How does an antibody grip a mostly helical surface where greasy side chains lie right beside charged ones? Covering the first kind is usually favorable, while covering the second strips away water that must be replaced by polar partners. That is the problem posed by this site on a bacterial type II toxin-antitoxin system RelE/ParE family toxin.

The target sequence is: MRIRFLTPARRDLEDAVLYYGAQRSKLGGDFVREVRSTIKRIAEFPEAWHSLSGSIRRCQMNRFPYGIIYTATGNNILIIAVAHLHREPDHWRLRFDES

The starting binder is an antibody Fv: VH: QVELVQSGAEVKKPGESLKISCKGSGYDFSSGSVGWVRQAPGKGLEWMGIIFPPYSLIRYSPSFQGQVTISADKSISTAYLQWSSLKASDTAMYYCATYLYRPSYFDYWGQGTLVTVSS VL: DIALTQPASVSGSPGQSITISCTGTSSDMELFDVVSWYQQHPGKAPKLMIYDVSNRPSGVSNRFSGSKSGNTASLTISGLQAEDEADYYCSSFAYSQLTWVFGGGTKLTVL

Predicted structure:
């Protein structure tokens, strides 16, 4: 499986790491590890996770109030957002028009 | 236009203190960072550390932890690199650098501050 | 400490292509693709040439290209010109630590 991030999704990741890292230095690292674990679950079972719209799905992170918004086509996974589950849950929808 | 302007060259003796500055303009200082990079004469680039002004979050390279202090004053869009007691081995060019879009790379660099420490 | 290894020097003739390697990247390259390349002429500040493995900033010639295979990133310069003679540094970023590392640098000589 080939994993790719949209530029806004990379910014989501970076902002979250800064947010948690500023609270405690280990939390930033924990967040990154959970992102990696969540993407591994997506790659193993791309169609197993909650459907949002069309081919777009969300896989929730186990240790943080975040979900990874993605679409899978063949052997390619596109990460659309790393989104806080309770803040602006539809924020990712605008990102298709920006790619 | 994004610009990083560093303080002028310094000639110091071992044991003296020093604080050099990097003033940013043309961007929102609080949305970026200031990283510091050392280059000893004839040597390569070494990342020293970074400050994220919105969070007052500072990260140091293990090689420089405890050797320097990084700080910033958001009210004047200025970052600082500071030594309490200079050594001859601190003789180097010091660059500040920032990013606008992602922390993973530095797209804007200051002109450098040459620090010479000799007896 | 994470180290990035580059050859100390490479050379090529005007009009040729050369490649500079960077091995042992400090981030999860497979997942995040965090590699950048900087050009430094003598007495000048470094200039960003490539970010995210293969992307060129605005104003950087398309003669410069980047790629990655496994743990090795590569900067390729095609159509070598005298002005390309400089030092080149790769760099990577570790998200979990919010830290950067530079390679040791490669001196490019245009013969």
């Amino acid at each position: 499986m080939r994993i790719r991030f949209l530029t806004p999704a990379r910014r989501d990741l970076e902002d979250a790491v800064l947010y948690y890292g500023a609270q405690r230095s280990k939390l930033g690292g924990d967040f990154v590890r959970e992102v990696r674990s969540t993407i591994k679950r997506i790659a193993e079972f791309p169609e197993a996770w909650h459907s949002l719209s069309g081919s777009i799905r969300r896989c929730q992170m186990n240790r943080f109030p975040y979900g990874i918004i993605y679409t899978a086509t063949g052997n390619n996974i596109l990460i659309i957002a790393v989104a806080h589950l309770h803040r602006e849950p539809d924020h990712w929808r605008l990102r298709f028009d920006e790619s | 236009q994004v610009e990083l302007v560093q303080s002028g060259a310094e000639v110091k003796k071992p044991g003296e203190s020093l604080k050099i500055s990097c003033k940013g303009s043309g961007y929102d200082f609080s949305s970026g960072s200031v990283g510091w990079v050392r280059q000893a004469p004839g040597k390569g680039l070494e990342w020293m550390g970074i400050i994220f002004p919105p969070y007052s979050l500072i990260r140091y390279s293990p090689s420089f932890q405890g050797q320097v202090t990084i700080s910033a004053d958001k009210s004047i869009s200025t970052a600082y690199l500071q030594w309490s007691s200079l050594k001859a081995s601190d003789t180097a060019m010091y660059y500040c650098a920032t990013y606008l879009y992602r922390p993973s790379y530095f797209d804007y660099w200051g002109q450098g501050t040459l620090v010479t420490v000799s007896s | 400490d994470i180290a990035l290894t580059q050859p100390a020097s490479v050379s090529g003739s005007p009009g040729q292509s050369i490649t500079i390697s960077c091995t042992g990247t400090s981030s999860d390259m497979e997942l995040f693709d965090v590699v950048s390349w900087y050009q430094q002429h003598p007495g000048k500040a470094p200039k960003l040439m490539i970010y995210d493995v293969s992307n060129r900033p605005s104003g950087v010639s398309n003669r410069f290209s980047g790629s990655k295979s496994g743990n090795t990133a590569s900067l390729t310069i095609s159509g070598l010109q005298a002005e390309d003679e400089a030092d080149y540094y790769c760099s990577s970023f570790a998200y979990s630590q919010l830290t950067w590392v530079f390679g040791g640098g490669t001196k490019l000589t245009v013969l």

Every structure here is predicted, and every verdict on binding is computed from those structures, not measured. Binder residues carry H: for the heavy chain or L: for the light chain, and residues without a prefix belong to the target. Numbering runs sequentially along each chain and follows no antibody scheme. Each round mutates the best design so far, called the reference, and is judged against it.

Does L:Tyr95Phe bring about stronger binding than that of the starting design? No, predicted binding weakens. This CDR-L3 tyrosine lies against the target's Leu13, Glu14 and Val32 and hydrogen-bonds to Glu14. Phenylalanine keeps those neighbors and adds Val17, but has no hydroxyl for the bond. Nearby, H:Arg102 loses its salt bridge to Glu14 and its contact with Arg10, while H:Ser104 bonds to Glu14 and L:Asp52 meets Arg10. The new arrangement seems a poor trade for the old polar contacts.

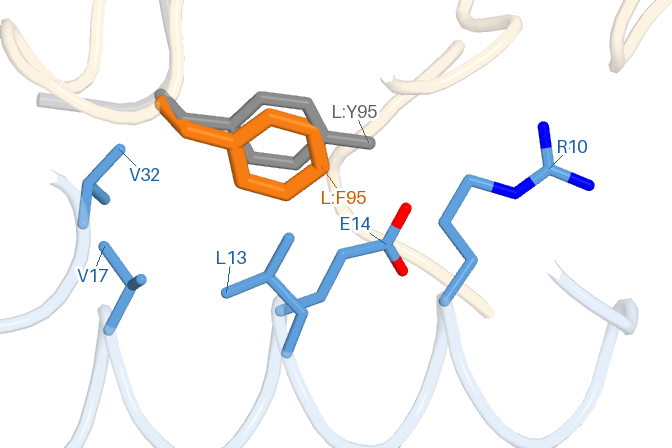
L:Tyr95Phe is shown with the old side chain in gray, the new one in orange, and target Arg10, Leu13, Glu14, Val17 and Val32 in blue. Here and below, any dashes link polar atoms that lie close in one sampled model; some don't hold up in repeat predictions, and the text doesn't count them.

Is L:Phe32Val positive, negative or null for affinity? Strongly negative, by prediction. In CDR-L1, L:Phe32 rests against Phe5, Leu13 and Val32 of the target and makes a backbone hydrogen bond with Arg10. With valine, the binder cannot be placed reliably, so its new contacts are unknown. Valine is also hydrophobic, but it is probably too short to fill the space that the ring occupies.

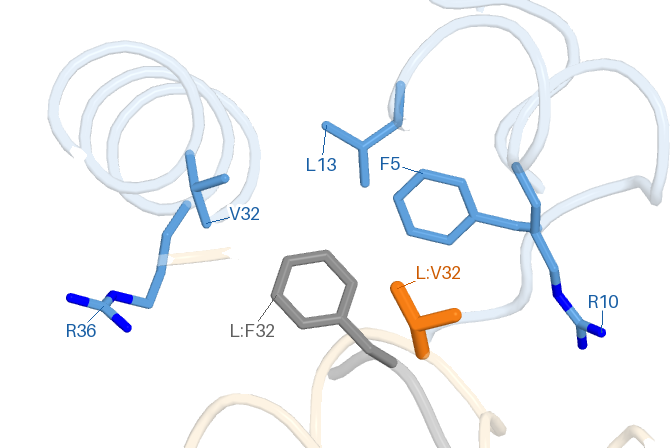
L:Phe32Val is shown with target Phe5, Arg10, Leu13, Val32 and Arg36.

Does H:Arg59Lys/L:Ser96Leu improve binding to the target? No, it makes computed binding worse. H:Arg59 in CDR-H2 only grazes Gly21 and Ser25, whereas lysine hydrogen-bonds to Ser25. In CDR-L3, leucine extends the serine's contact with Val32 to Gly29 and Arg33, but elsewhere L:Leu31 loses Ile39. Added contacts at the mutated positions do not guarantee a better interface, and this round cannot divide the blame between the mutations.

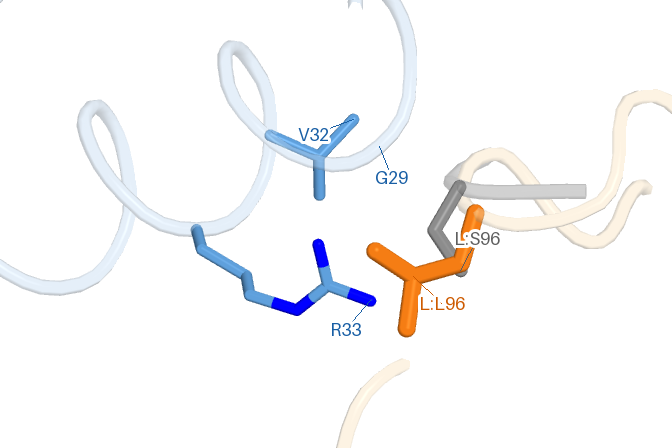
L:Ser96Leu is shown with target Gly29, Val32 and Arg33.

If H:Tyr55Lys/H:Tyr101Trp went into the binder, would the complex be more or less stable? Less stable, as modelled. H:Tyr55 in CDR-H2 covers Leu18 and Ala22, and lysine keeps only Ala22. In CDR-H3, tryptophan turns a faint contact with Arg11 into a backbone hydrogen bond. Taking an aromatic ring away from the nonpolar Leu18 is a plausible cost, although neither mutation is tested alone.

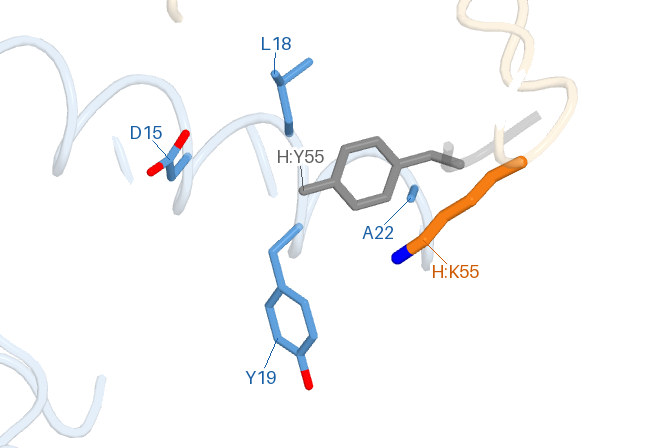
H:Tyr55Lys is shown with target Asp15, Leu18, Tyr19 and Ala22.

Relative to the reference, would H:Tyr99Leu/H:Pro103Ser be expected to raise or lower binding? Lower it, most likely, and by a lot. Both positions are in CDR-H3, where H:Tyr99 brushes Leu18 and H:Pro103 sits against Glu14. The variant yields no trustworthy model of the complex. Such modest contacts hardly explain so large a loss, and it may be that replacing a ring and a rigid proline together unsettles the loop.

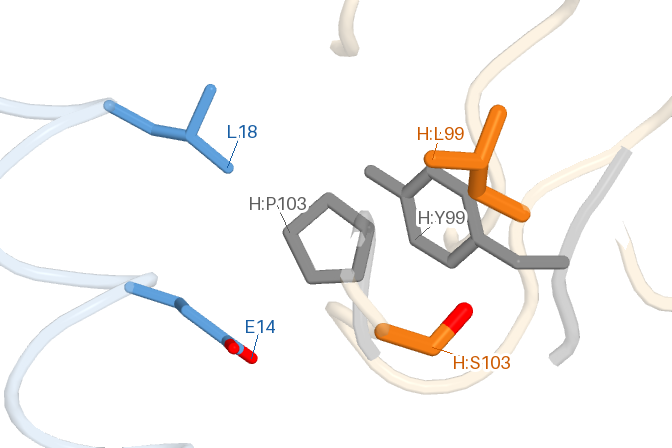
H:Tyr99Leu/H:Pro103Ser is laid onto the earlier design's pose, with target Glu14 and Leu18.

Does H:Ser31Lys/L:Asp33Asn bring about stronger binding than that of the reference? No; predicted binding about matches it, and the pair is not kept. Position H:31 in CDR-H1 has no lasting contact with the target as either serine or lysine. L:Asp33 in CDR-L1 skims Arg10, and asparagine skims Arg10 and Ile3. Both mutations alter charge, but apparently too far toward the margins of the interface to matter much.

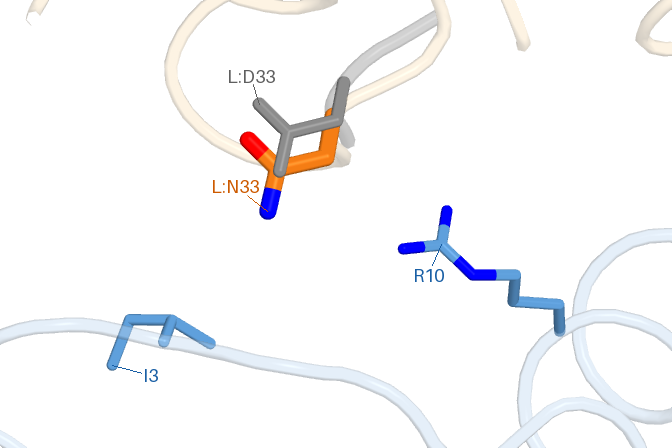
L:Asp33Asn is shown with target Ile3 and Arg10.

How does L:Ser96Ile rate for affinity: positive, negative or null? Negative, the prediction says. Isoleucine keeps the serine's contact with Val32 and reaches Arg33, while L:Leu98, in the same loop, loses Leu18. This time the mutation at L:96 stands alone, which suggests that a branched, greasy side chain here disturbs the way CDR-L3 sits on the target.

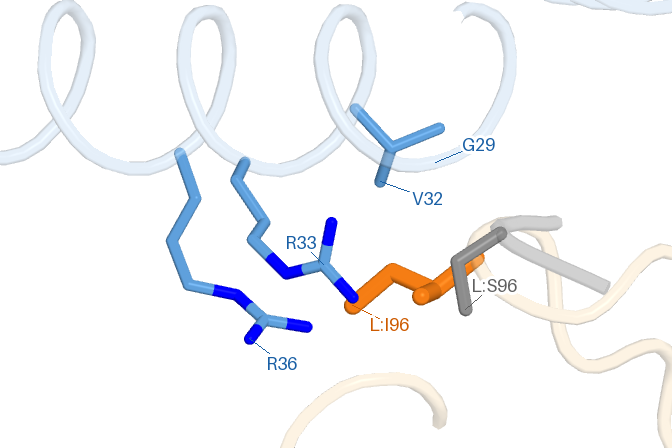
L:Ser96Ile is shown with target Gly29, Val32, Arg33 and Arg36.

Does H:Leu57Ile/L:Ser96Gly improve binding? No, modelled binding gets worse. In CDR-H2, isoleucine exchanges the leucine's contact with Gly21 for Leu18 and Ala22. Glycine at L:96 gives up Val32 and forms a hydrogen bond between its backbone and that of Gly29, while L:Tyr95 also loses Val32. The isoleucine may share the blame. Still, every replacement of L:Ser96, larger or smaller, comes with a lost hydrophobic contact elsewhere, so serine may be what best seats the light chain.

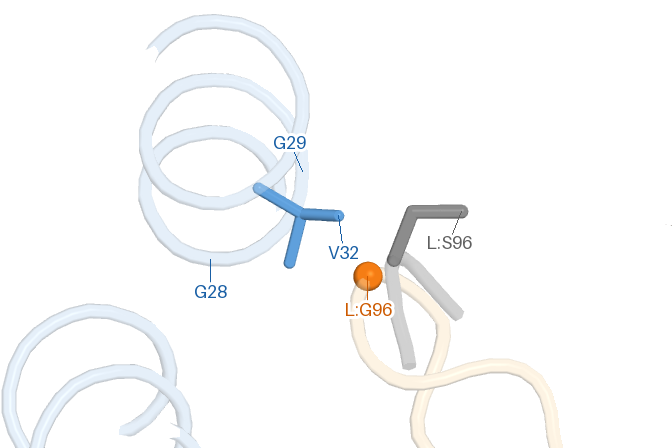
L:Ser96Gly is shown with target Gly28, Gly29 and Val32.

With H:Arg59Leu/H:Arg102Tyr in the binder, would the complex be more or less stable? Far less stable, by computation. H:Arg102 in CDR-H3 lies along Arg10 and Glu14, forming a salt bridge to the glutamate despite the like charge of Arg10 close by. H:Arg59 lightly touches Gly21 and Ser25. No dependable binding arrangement emerges for the variant. Tyrosine would relieve the repulsion but forfeit the salt bridge, and the loss of either arginine could be responsible.

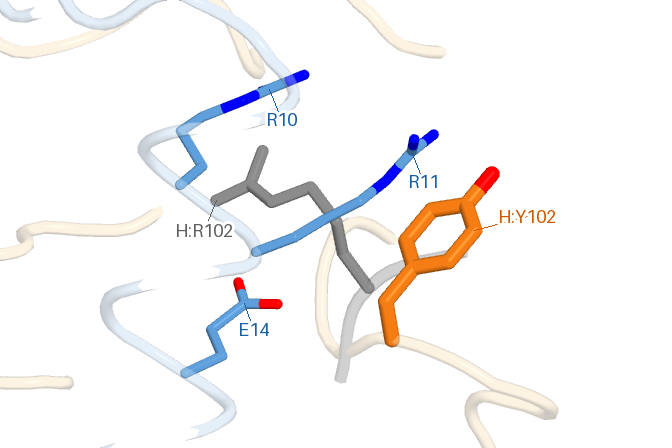
H:Arg102Tyr is shown with target Arg10, Arg11 and Glu14.

Would H:Phe52Tyr/H:Pro103Ser be expected to raise or lower binding relative to the reference, which is still the starting design? Raise it, most likely, and this variant becomes the reference. Tyrosine at H:52 in CDR-H2 stays against Leu18, as phenylalanine does. Serine at H:103 replaces the proline's close contact with Glu14 by glancing ones with Thr7, Arg11 and Glu14.

The surrounding polar contacts rearrange. H:Tyr99 hydrogen-bonds to Glu14, H:Arg102 leaves Arg10 and moves its salt bridge from Glu14 to Asp15, and L:Asp52 settles against Arg10. Better charge matching may explain the gain, though neither mutation can claim it alone. The same serine fares badly alongside H:Tyr99Leu, so a losing pair does not condemn both its members.

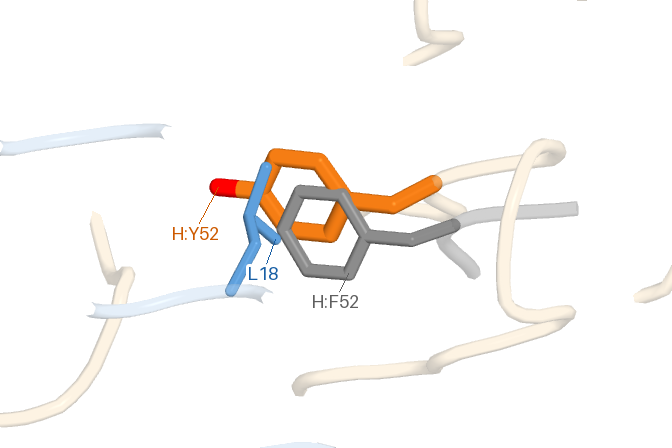
H:Phe52Tyr is shown with target Leu18.

Does H:Ser104Ile bring about stronger binding than that of the new reference? No, binding is predicted to weaken. This CDR-H3 serine just reaches Glu14, whereas isoleucine finds no consistent contact, and L:Asp52 loses Arg10. A small polar residue probably suits this charged neighborhood better than a bulky hydrocarbon does.

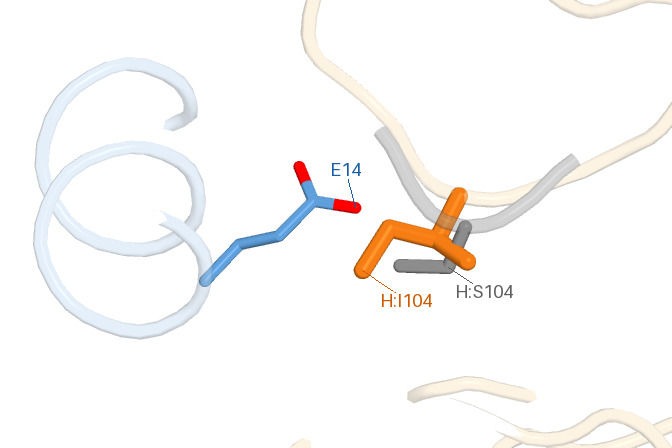
H:Ser104Ile is shown with target Glu14.

Is L:Leu31Asp/L:Tyr95Gln positive, negative or null for affinity? Heavily negative, as computed. L:Leu31 in CDR-L1 nestles against Ile3, Arg36 and Ile39, and L:Tyr95 covers Leu13, Glu14 and Val32. The variant's position on the target is too uncertain for contacts to be read. Aspartate might in principle pair with Arg36, but both mutations put polar groups onto largely greasy surfaces, which is the likely trouble.

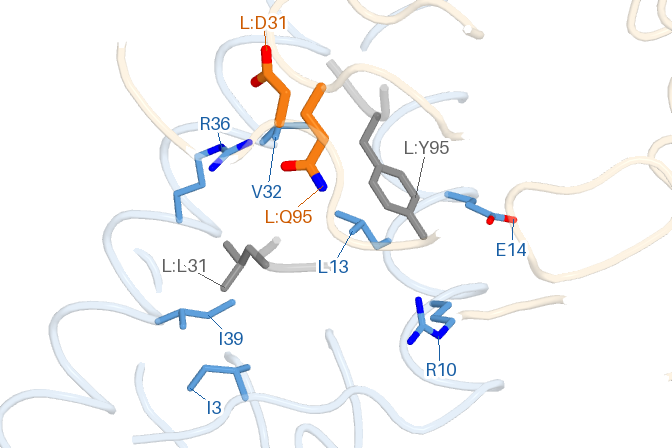
L:Leu31Asp/L:Tyr95Gln is laid onto the earlier design's pose, with target Ile3, Arg10, Leu13, Glu14, Val32, Arg36 and Ile39.

Does H:Pro53Leu improve binding to the target? Yes, in the prediction, and it is carried into the reference. Neither proline nor leucine at this CDR-H2 position holds a contact with the target, so contacts do not explain the gain. One possibility is that removing proline's backbone constraint lets the nearby H:Tyr52 and H:Tyr55 sit more comfortably.

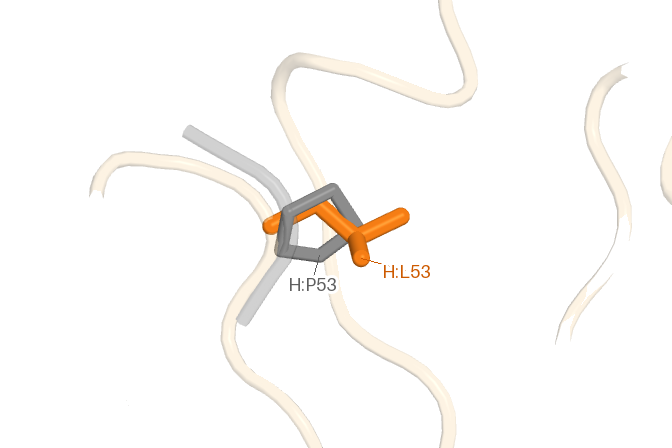
H:Pro53Leu is shown with no target residue close enough to be drawn.

If H:Arg59Asn went into the binder, would the complex be more or less stable? Much less stable, according to the prediction. Arginine makes only slight contact with Gly21 and Ser25, and the shorter asparagine makes none that persists. That difference is too small to account for the result. Since the variants carrying lysine or leucine here also lose, albeit with partner mutations, arginine's reach and guanidinium group may matter more than its contacts suggest.

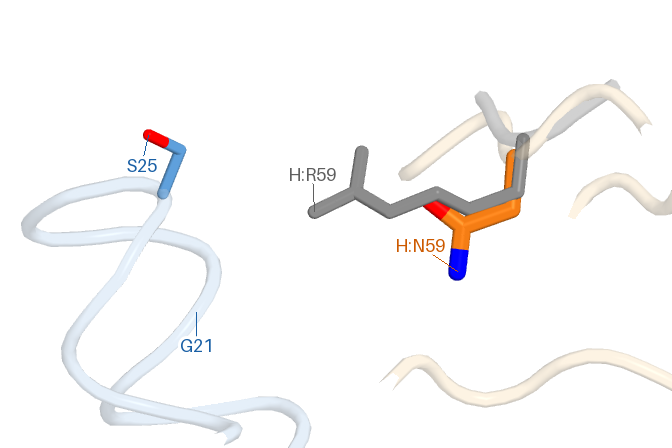
H:Arg59Asn is shown with target Gly21 and Ser25.

Now that the reference contains H:Leu53, would H:Ser104Ile be expected to raise or lower binding? Lower it again, most likely. Here serine has no regular contact and isoleucine grazes Glu14, the reverse of the earlier round. These faint contacts therefore explain little, but the repeated outcome supports a preference for serine over isoleucine in this part of CDR-H3.

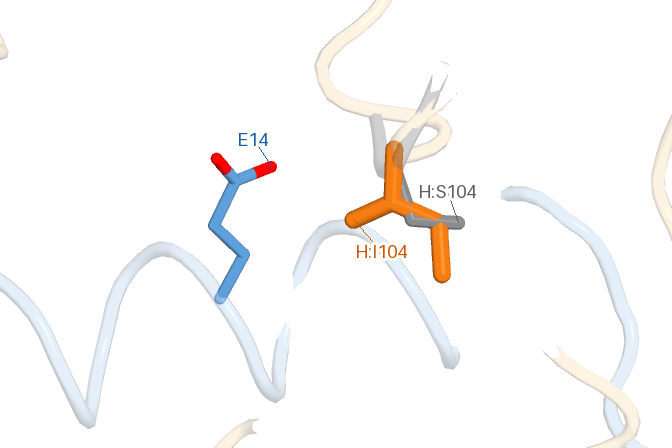
H:Ser104Ile is shown beside target Glu14.

Does H:Ser33Gly/L:Trp100Tyr bring about stronger binding than that of the reference? Yes, stronger binding is predicted, and both mutations are kept. Neither H:33 in CDR-H1 nor L:100 in CDR-L3 steadily touches the target, before or after. Yet H:Arg102 gains contact with Arg11 and regains its salt bridge to Glu14, and H:Ser104 takes over from H:Tyr99 in hydrogen-bonding to Glu14. The smaller residues may give CDR-H3 room to settle, though their separate contributions are unknown.

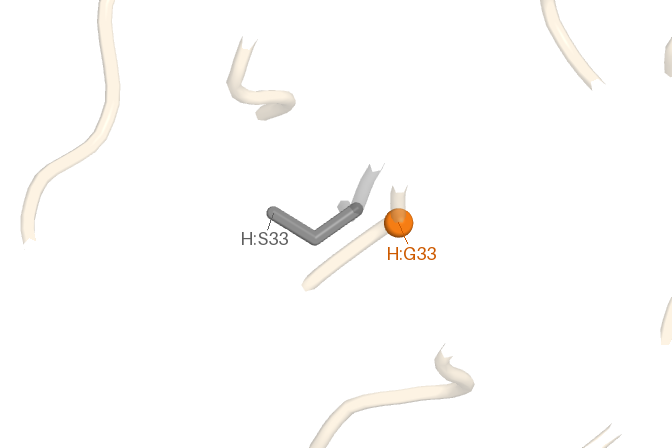
H:Ser33Gly is shown with no target residue near enough to be drawn.

Which design comes out best overall? It is the one carrying H:Ser33Gly/H:Phe52Tyr/H:Pro53Leu/H:Pro103Ser/L:Trp100Tyr. It is predicted to bind far better than the starting design, and its interface is modelled with confidence.

Its sequence is: VH: QVELVQSGAEVKKPGESLKISCKGSGYDFSSGGVGWVRQAPGKGLEWMGIIYLPYSLIRYSPSFQGQVTISADKSISTAYLQWSSLKASDTAMYYCATYLYRSSYFDYWGQGTLVTVSS VL: DIALTQPASVSGSPGQSITISCTGTSSDMELFDVVSWYQQHPGKAPKLMIYDVSNRPSGVSNRFSGSKSGNTASLTISGLQAEDEADYYCSSFAYSQLTYVFGGGTKLTVL

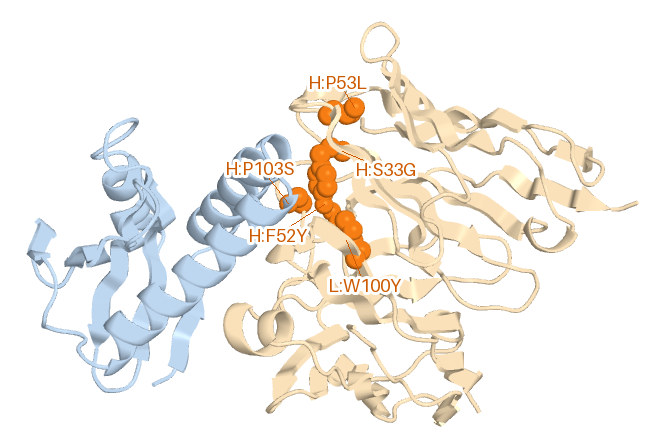
The whole final complex is shown with the target in pale blue, the binder in pale orange, and the side chains that differ from the start as orange spheres.

So what does this target want from a binder? The predictions favor large nonpolar or aromatic side chains over its greasy surfaces. In the final model, L:Leu31 covers Ile3 and Ile39, L:Phe32 meets Phe5, Leu13 and Val35, and L:Tyr95 lies over Leu13, Glu14 and Val32. H:Tyr52, H:Tyr55 and L:Leu98 gather around Leu18.

They also favor polar partners for the charges in between. Glu14 takes a salt bridge from H:Arg102, a hydrogen bond from H:Ser104 and a backbone hydrogen bond from H:Ser103. Arg10 pairs with L:Asp52 and Arg36 with L:Asp28, although no round tests those aspartates. Serine is preferred at L:96, as is arginine at H:59, which ends up bonded to the backbone of Gly21.

The predictions argue against shrinking L:Phe32, removing the hydroxyl of L:Tyr95, making L:31 and L:95 polar together, replacing H:Arg59, or putting greasy bulk at L:96 or H:104. They favor keeping the main contacts and adjusting the loop residues around them, including those with no steady hold on the target.